# Questions and answers on a nanobody against a DUF306 domain protein

A strand-borne arginine, sharing its patch with two tryptophans, is the most distinctive feature of this site. The target is a DUF306 domain-containing protein from Paracidobacterium acidisoli, and the binder is a nanobody. Both the structures and the binding outcomes below are computed from modelled interfaces; none is measured.

Target sequence: MTILTFAGCNDSTEYETPTPSRFQKTVIGKWESKDGTTVWFGSDGRLKLSTLLNICSIWANYNVSDFSDGTYVVENITHIVGSCNEKAQTGRGREKLDVLDSNHLLFGPLELTRSQDSQ

Starting binder sequence: QVKLQESGGGLVQPGESLTLSCAVSVRISSIELMGWYRQAPGKQREMVASIPDDGNTAYLDSVKGRFTVSRDNTKNTVKLQMNSLKPEDTAIYYCNALNFDGDTYESYWGQGTQVTVSS

Folding the sequences together gives this model.
């Protein structure tokens, strides 16, 4: 499983207020990595990440926000289920988001391709 | 379509207890994630307690130790036991069901039940 980590949290530059990103709608749907990890971004602000065979599942509340140094998925991980990496923890964090095109993105260490059955 | 109906709200004094119930129109064993959310006037809706089908619960930090979420598969309900209630717990409480079957994202909300803790 690709590692989800917390990166400095929302207090890295005190008083920075991120703005909602235009990519909020772009991420909605199901995405897959080559190793079989899936990420589903729900339109109601919740996501689920699952490794192949559901060995590890992570649930979070999320939004996509712009900071001065880039675009991030800001998340609050609420549940970690199964045998996940030791660095996976509940709580607040953010992961860098790079939208390469409408069907490809980088989500932290994950390279994701939009699933054809996303609707 | 999943239908959710909350009950058990009311007006109470600080320190008292309430039990909220959520009746579910389908077998709750078929629902991947159930939860309780609340919304106070002028505030965003927030997760209070959440219980996936494997039974590992999560709670909002300010309610840990006071609130307990549980599933009752026999009565087909999800309950929220609220002890040591405080005025800041005043809100409309909503039941939520979230189903993630790998191909669809389905989120259902009840109508809400008012909890008022007098100050």
């Amino acid at each position: 499983m690709t590692i989800l980590t917390f990166a400095g949290c929302n207090d890295s530059t005190e008083y920075e207020t991120p703005t909602p990103s235009r990519f909020q709608k772009t991420v909605i749907g199901k995405w897959e990595s080559k190793d079989g990890t899936t990420v589903w971004f729900g339109s109601d602000g919740r996501l689920k990440l699952s490794t192949l065979l559901n060995i590890c599942s992570i649930w979070a509340n999320y939004n996509v926000s712009d900071f001065s140094d880039g675009t991030y998925v800001v998340e609050n991980i609420t549940h970690i289920v199964g045998s996940c990496n030791e660095k996976a923890q509940t709580g607040r964090g953010r992961e860098k988001l790079d939208v390469l095109d409408s069907n490809h993105l980088l989500f932290g260490p994950l390279e994701l391709t939009r699933s054809q059955d996303s609707q | 379509q999943v239908k959710l109906q909350e009950s058990g709200g009311g007006l109470v004094q600080p320190g008292e207890s309430l039990t909220l119930s959520c009746a579910v129109s389908v077998r709750i064993s078929s629902i991947e994630l159930m939860g309780w959310y609340r919304q106070a006037p002028g505030k965003q809706r927030e997760m209070v307690a959440s219980i996936p089908d494997d039974g590992n619960t999560a709670y909002l930090d300010s309610v840990k130790g006071r609130f307990t979420v549980s599933r009752d598969n026999t009565k087909n309900t999800v309950k929220l036991q609220m002890n040591s209630l405080k005025p800041e717990d005043t809100a409309i409480y909503y039941c939520n069901a979230l189903n993630f079957d790998g191909d669809t994202y389905e989120s259902y909300w009840g109508q809400g039940t008012q909890v008022t803790v007098s100050s």

Residues are numbered sequentially along each chain, not by an antibody scheme. The arginine is target Arg46, and the tryptophans are Trp40 and Trp59. In the starting model, binder Tyr37, Asn96 and Ser107 hydrogen-bond to Arg46, while Leu98 packs against it and Trp59. Binder Glu32 forms a salt bridge with target Lys48, Phe100 lies on Trp40 and Lys48, and the CDR2 loop leans on His79. Each step tests replacements on the current lead, which at first is this starting design.

## 1. Leu33, Leu98 and Gly102

Q: Were the binder to carry lysine in place of Leu33 (CDR1), asparagine in place of Leu98 and aspartate in place of Gly102 (both CDR3), how would it fare against the target relative to the current lead?

A: Likely far worse, so the lead stays as it is. Leu33 packs on target Trp59 and His79, Leu98 on Arg46 and Trp59, and the backbone of Gly102 hydrogen-bonds to Lys30. With the trio in place, the model finds no dependable placement. A plausible reason is that charged and polar side chains replace two greasy ones beside Trp59, though the three effects cannot be separated.

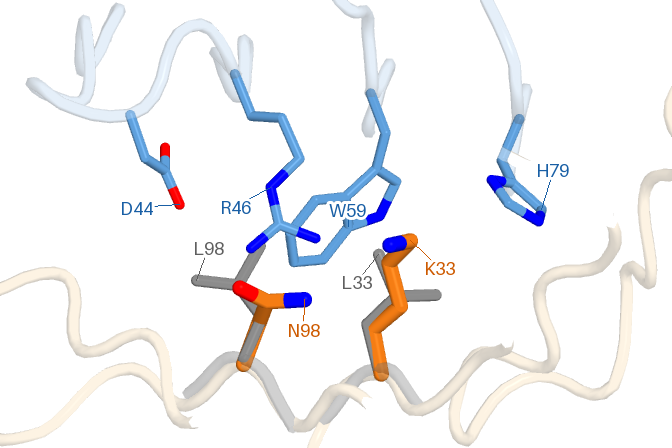
Lysine in place of Leu33 and asparagine in place of Leu98, laid onto the earlier pose near target Asp44, Arg46, Trp59 and His79; old side chains are gray, new ones orange and target residues blue. Throughout, dashed lines are the polar contacts of just the one model drawn; the text goes by what most predictions agree on, which may be fewer bonds.

## 2. Tyr105

Q: If arginine is put in place of Tyr105 in CDR3, does the binder lose grip on the target?

A: Yes, its grip is predicted to loosen, and the lead is kept. Tyr105 packs on target Trp40, Gly42 and Asp44 and hydrogen-bonds to Asp44; the arginine version has no reliable modelled pose. Perhaps another positive charge sits poorly in a patch that already holds Lys30 and Arg46. Asp44 should welcome that charge, however, so the explanation remains open.

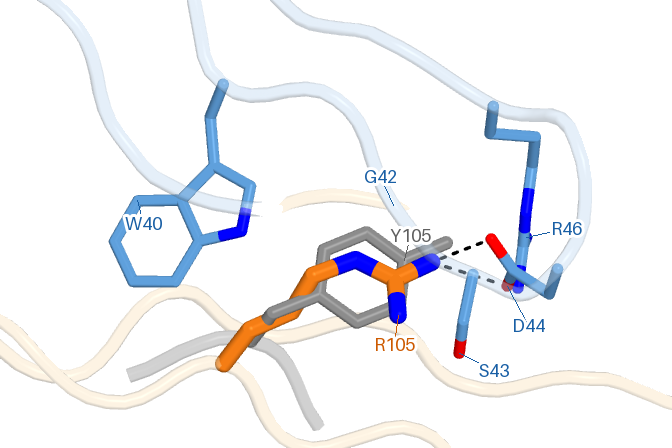
Arginine in place of Tyr105, with target Trp40, Gly42, Ser43, Asp44 and Arg46.

## 3. Pro52, Asn56 and Leu98

Q: Do threonine in place of Pro52, serine in place of Asn56 (both CDR2) and proline in place of Leu98 (CDR3) tend to improve or spoil binding to the target?

A: Together they are predicted to improve it, and this design becomes the current lead. Thr52 still packs on target His79. Asn56 hardly meets His79, whereas Ser56 hydrogen-bonds to it through both backbone and side chain, a likely source of help. Pro98 loses most of Leu98's contact with Arg46 and Trp59, but Leu33 and Phe100 now reach Arg46, and Ala58 reaches Thr78. Hydrogen bonds from Asn96 to Arg46 and from the Gly102 backbone to Lys30 disappear. No single replacement can claim the gain.

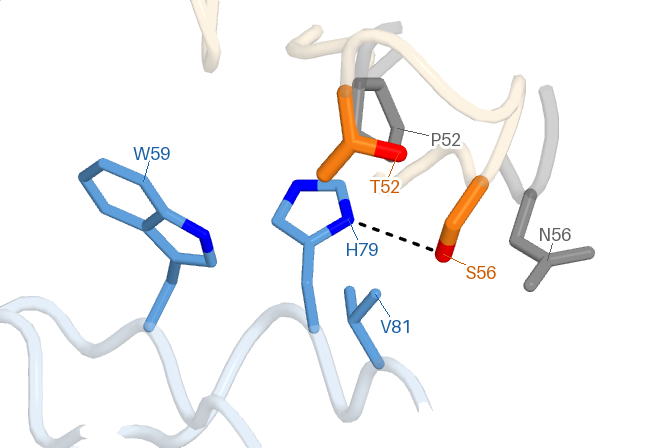
Threonine in place of Pro52 and serine in place of Asn56, with target Trp59, His79 and Val81.

## 4. Ser56, Tyr105 and Glu106

Q: How do valine in place of Ser56 (CDR2), serine in place of Tyr105 and tyrosine in place of Glu106 (both CDR3) change binding to the target?

A: They are predicted to erode it badly, so the lead is unchanged. In that lead, Ser56 hydrogen-bonds to target His79, and Glu106 only grazes Ser43. Tyr105 now packs on Ile28, Gly29, Trp40 and Ser118, while its backbone hydrogen-bonds to Ser43. The triple variant yields no trustworthy pose. Valine's side chain cannot hydrogen-bond to His79, which may contribute, but the blame stays shared.

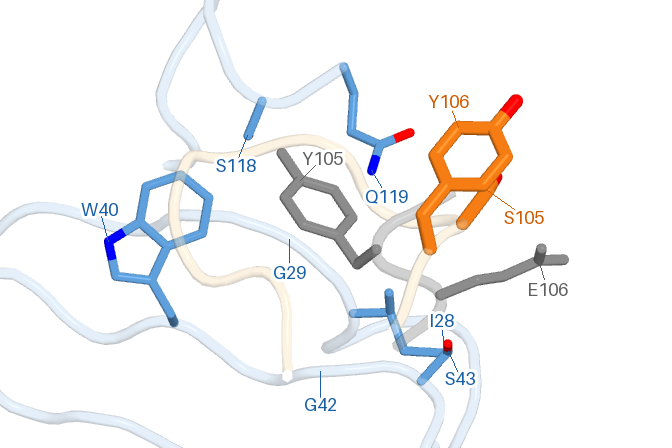
Serine in place of Tyr105 and tyrosine in place of Glu106, laid onto the earlier pose near target Ile28, Gly29, Trp40, Gly42, Ser43, Ser118 and Gln119.

## 5. Thr57, Pro98 and Phe100

Q: Are alanine in place of Thr57 (CDR2), valine in place of Pro98 and tyrosine in place of Phe100 (both CDR3) tolerated without loss of affinity?

A: Yes, with predicted affinity about unchanged; the lead is not replaced. Position 57 makes only slight contact with target His79 either way. Val98 packs on Trp59, but Tyr100 keeps Trp40 while losing Arg46 and Trp59. Tyr105 regains Gly42 and a hydrogen bond to Asp44, yet gives up Ile28, Gly29 and its backbone bond to Ser43. The Gly102 backbone again bonds to Lys30. These gains and losses seem to offset one another.

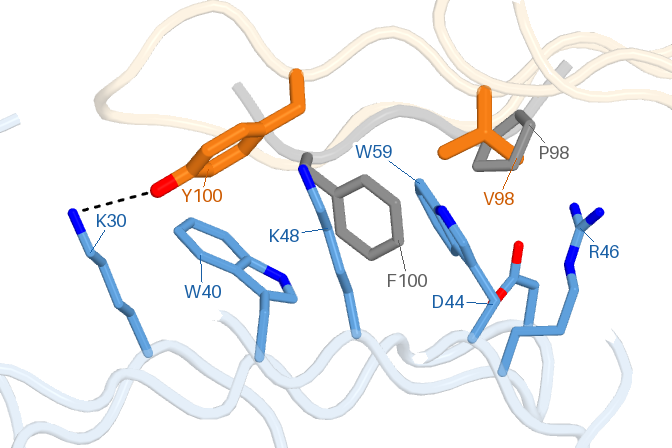
Tyrosine in place of Phe100 and valine in place of Pro98, with the old binder laid onto the new pose near target Lys30, Trp40, Asp44, Arg46, Lys48 and Trp59.

## 6. Ala58

Q: Could serine in place of Ala58 in CDR2 give the binder a tighter hold on the target?

A: No, the predicted hold stays similar, and the lead is retained. Ala58 packs on target Thr78 and His79. Ser58 does the same and adds a side-chain hydrogen bond to the backbone of Thr78. That bond may bring little net benefit because serine can hydrogen-bond to water when unbound.

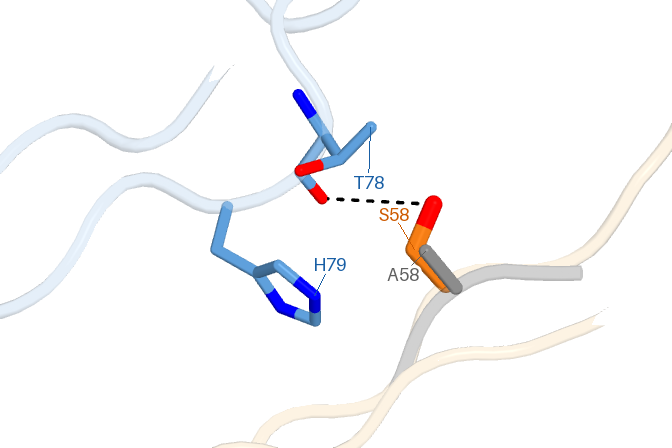
Serine in place of Ala58, with target Thr78 and His79.

## 7. Ser50

Q: Were the binder to carry asparagine in place of Ser50 in CDR2, how would it fare against the target relative to the current lead?

A: Likely worse, leaving the lead in place. Ser50 hydrogen-bonds to target His79; Asn50 packs on Val81 instead, and the whole pose shifts. Leu33 loses Arg46 and His79, and Thr52 loses His79. Met47 gains His79, while Ser56 packs on Gly82 and bonds to its backbone, but these contacts do not appear to compensate. Asparagine's larger size may be what disturbs the fit.

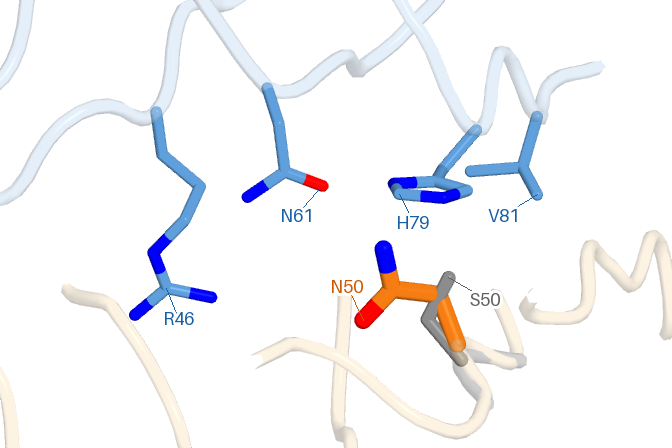
Asparagine in place of Ser50, with the old binder laid onto the new pose near target Arg46, Asn61, His79 and Val81.

## 8. Asp54, Tyr105 and Glu106

Q: If tryptophan replaces Asp54 (CDR2), phenylalanine replaces Tyr105 and leucine replaces Glu106 (both CDR3), does the binder lose grip on the target?

A: Yes, the predicted grip loosens greatly, and the lead stands. Asp54 only brushes target Val81, and Glu106 only brushes Ser43. Tyr105 packs on Ile28, Gly29, Trp40 and Ser118, with its backbone bonded to Ser43. No convincing pose emerges for the new trio. The earlier contacts are too slight at two of these positions to explain so large a drop.

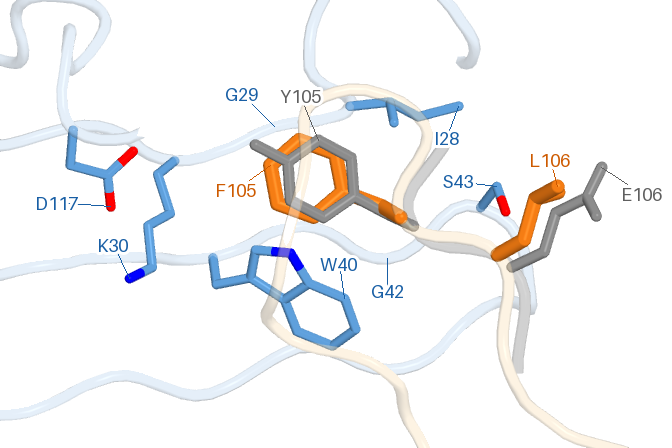
Phenylalanine in place of Tyr105 and leucine in place of Glu106, with target Ile28, Gly29, Lys30, Trp40, Gly42, Ser43 and Asp117.

## 9. Leu33, Phe100 and Gly102

Q: Do asparagine in place of Leu33 (CDR1), asparagine in place of Phe100 and aspartate in place of Gly102 (both CDR3) tend to improve or spoil binding to the target?

A: They are predicted to spoil it, so the lead remains. Asn33 gains a hydrogen bond to target Arg46 and keeps Trp59, but loses His79. Asn100 holds only Trp40, where Phe100 also covers Arg46 and Trp59. Position 102 has no steady contact before or after. Asn96 bonds to Arg46, Pro98 packs on Trp59, and Tyr105 swaps Ile28 for Lys30. Small polar side chains probably cover the tryptophans less well than greasy ones.

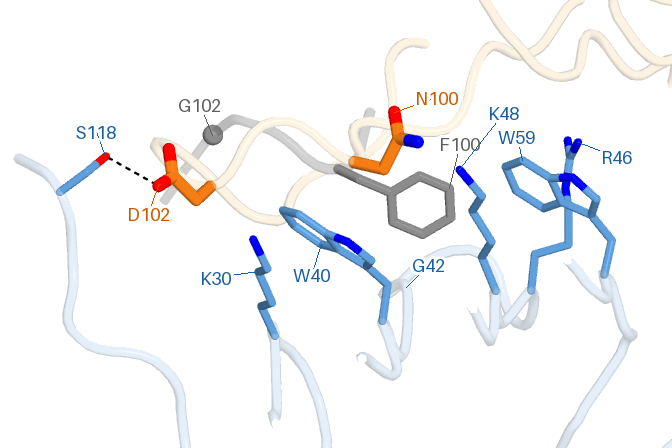
Asparagine in place of Phe100 and aspartate in place of Gly102, with target Lys30, Trp40, Gly42, Arg46, Lys48, Trp59 and Ser118.

## 10. Ser56, Ala58 and Tyr105

Q: How do asparagine in place of Ser56, leucine in place of Ala58 (both CDR2) and glutamate in place of Tyr105 (CDR3) change binding to the target?

A: They are predicted to erode it severely; the lead does not change. Ser56 supplies hydrogen bonds to target His79, Ala58 packs on Thr78 and His79, and Tyr105 packs around Ile28, Gly29, Trp40 and Ser118. The model cannot place the new combination with confidence. Asn56, the starting residue, barely touched His79 before, so a weakened link there is one possibility. Nothing isolates the culprit.

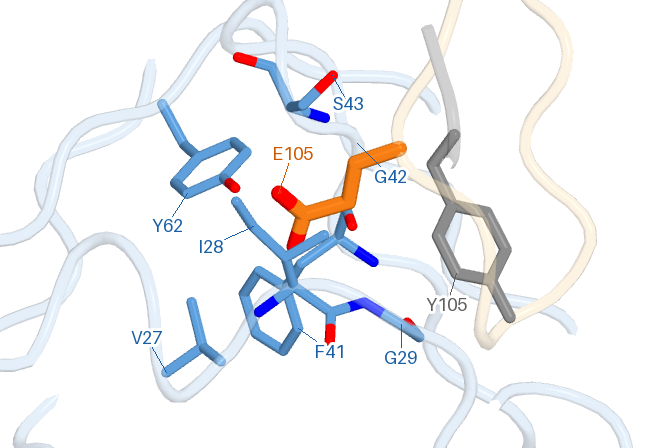
Glutamate in place of Tyr105, laid onto the earlier pose near target Val27, Ile28, Gly29, Phe41, Gly42, Ser43 and Tyr62.

## 11. Ala58, Pro98 and Tyr105

Q: Are phenylalanine in place of Ala58 (CDR2), leucine in place of Pro98 and serine in place of Tyr105 (both CDR3) tolerated without loss of affinity?

A: Yes, and predicted affinity improves by a large margin, making this the current lead. Phe58 packs on the same target residues as Ala58, Thr78 and His79. Leu98, restored from the start, packs on Arg46 and Trp59. Ser105 drops the tyrosine's packing but keeps the backbone bond to Ser43. Tyr37 now packs on Arg46, Met47 packs on Asn61, and Asn96 bonds to Arg46, while Leu33 loses Arg46. Added greasy surface at 58 and 98 probably helps, but the credit is joint.

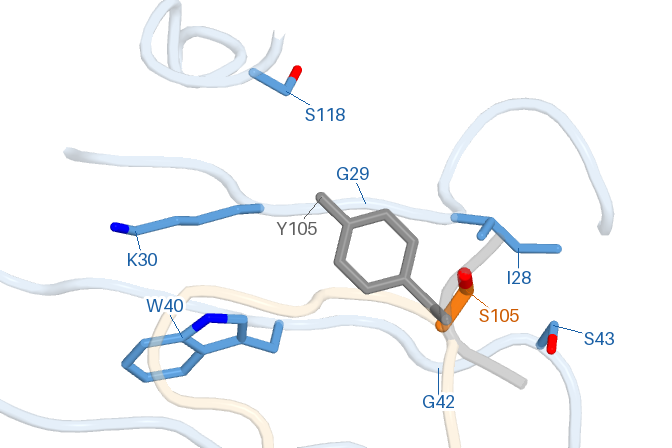
Serine in place of Tyr105, with target Ile28, Gly29, Lys30, Trp40, Gly42, Ser43 and Ser118.

## 12. Ser105

Q: Could glutamate in place of Ser105 in CDR3 give the binder a tighter hold on the target?

A: Yes, a tighter hold is predicted, and this single replacement becomes the current lead. Ser105 offers target Ser43 only a backbone hydrogen bond. The side chain of Glu105 bonds to both the backbone and side chain of Ser43 and packs on Trp40, Gly42 and Ser43. Asp54 also gains Val81. Glutamate's longer, hydrogen-bonding side chain seems to outweigh its like charge near Asp44.

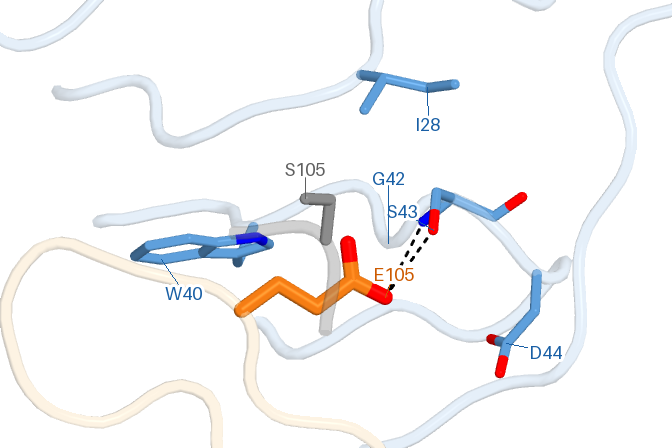
Glutamate in place of Ser105, with target Ile28, Trp40, Gly42, Ser43 and Asp44.

## 13. Glu105

Q: Were the binder to carry threonine in place of Glu105 in CDR3, how would it fare against the target relative to the current lead?

A: Likely worse, so glutamate stays. Thr105 avoids the like charge near target Asp44 and packs on Ile28 and Gly29, but it bonds to Ser43 only through its backbone. Hydrogen bonds from Tyr37 and Asn96 to Arg46 vanish, as does Asp54's contact with Val81. Met47 gains Arg46, and the Ser107 backbone gains a bond to Asp44. Threonine's shorter side chain probably cannot replace glutamate's reach to Ser43.

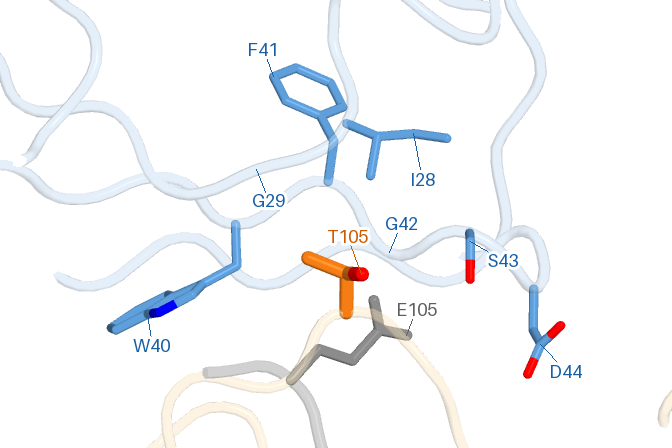
Threonine in place of Glu105, with target Ile28, Gly29, Trp40, Phe41, Gly42, Ser43 and Asp44.

## 14. Phe58, Asn96 and Phe100

Q: If valine replaces Phe58 (CDR2), arginine replaces Asn96 and tryptophan replaces Phe100 (both CDR3), does the binder lose grip on the target?

A: Yes, the grip is predicted to loosen drastically, and the lead holds. Phe58 packs on target Thr78 and His79, and Asn96 hydrogen-bonds to Arg46. Phe100 spans Trp40, Gly42, Arg46, Leu47, Lys48 and Trp59. The altered binder has no firm modelled position. Arginine at 96 would bring a second positive charge towards Arg46, a likely problem, though not one tested alone.

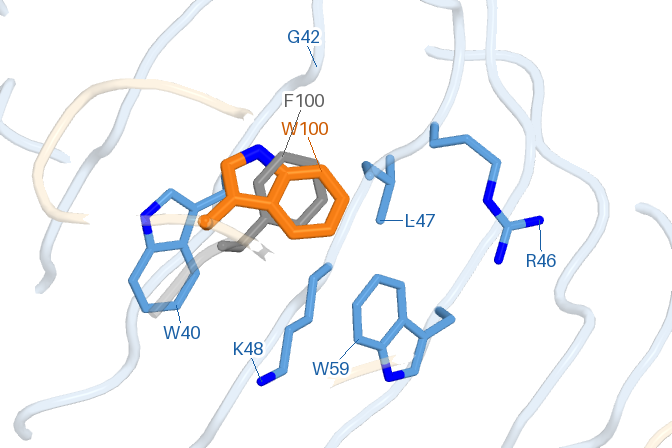
Tryptophan in place of Phe100, with target Trp40, Gly42, Arg46, Leu47, Lys48 and Trp59.

## 15. Glu32, Asp103 and Thr104

Q: Do valine in place of Glu32 (CDR1), threonine in place of Asp103 and phenylalanine in place of Thr104 (both CDR3) tend to improve or spoil binding to the target?

A: They are predicted to spoil it heavily, and the lead is untouched. Glu32 forms a salt bridge with target Lys48 and packs on Trp59. Asp103 has marginal contact with Trp40 and Ser118, as Thr104 does with Trp40. The variant's pose cannot be trusted. Uncharged valine cannot pair with Lys48, which probably matters, although the other two replacements may share the blame.

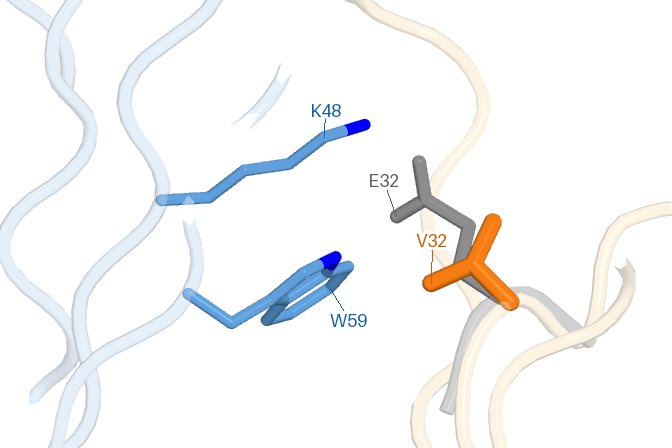
Valine in place of Glu32, laid onto the earlier pose near target Lys48 and Trp59.

## 16. Glu32, Leu33 and Phe58

Q: How do aspartate in place of Glu32, phenylalanine in place of Leu33 (both CDR1) and glutamine in place of Phe58 (CDR2) change binding to the target?

A: They are predicted to erode it strongly, so the lead is kept. Yet Asp32 retains the salt bridge with target Lys48 and the contact with Trp59, and Gln58 still packs on Thr78 and His79. Phe33 keeps Trp59 but trades His79 for Arg46. Phe100 and Ser107 each lose a contact with Arg46. Polar glutamine may suit position 58 less well than phenylalanine, but the contacts do not account for the size of the drop.

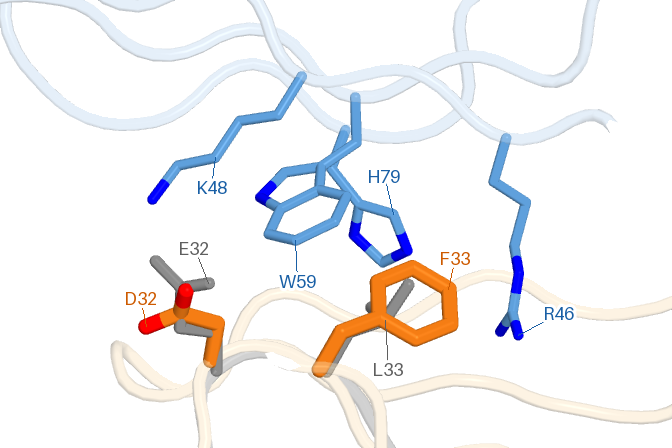
Phenylalanine in place of Leu33 and aspartate in place of Glu32, with target Arg46, Lys48, Trp59 and His79.

## The overall best design

The best design overall is the one from step 12, predicted to bind far better than the start. It differs from the start by Thr52, Ser56, Phe58 and Glu105.

Final binder sequence: QVKLQESGGGLVQPGESLTLSCAVSVRISSIELMGWYRQAPGKQREMVASITDDGSTFYLDSVKGRFTVSRDNTKNTVKLQMNSLKPEDTAIYYCNALNFDGDTEESYWGQGTQVTVSS

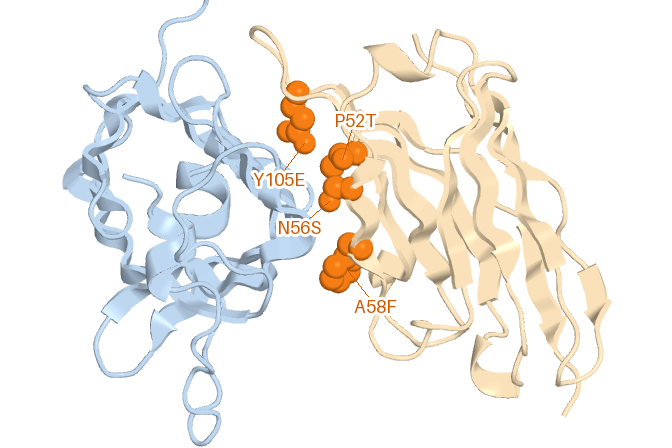
The whole final complex, with the target pale blue, the binder pale orange and the side chains that differ from the start shown as orange spheres.

## What this target wants from a binder

Q: What do the predictions favor at this site?

A: They favor a greasy centre held by polar contacts around it. Leu33, Leu98 and Phe100 cover target Trp59, with Phe100 also on Trp40; polar replacements at these positions appear only in losing combinations. Leucine at 98 is not strictly required, since proline there is part of one improving trio.

Around that centre, Glu32 pairs with Lys48, and Asn96 and Ser107 hydrogen-bond to Arg46. Extra positive charge facing Arg46 looks unwise, though arginine at 96 is tried only in company. In CDR2, Ser50 is favored over asparagine by a direct test, and Ser56 supplies hydrogen bonds to His79. Phenylalanine at 58 belongs to the largest gain; serine merely matches alanine there, while leucine, valine and glutamine appear only in losing trios.

At 105, single replacements favor glutamate over both serine and threonine, with its side chain reaching Ser43. The same glutamate sits in a losing trio on an earlier lead, so its value may depend on its surroundings.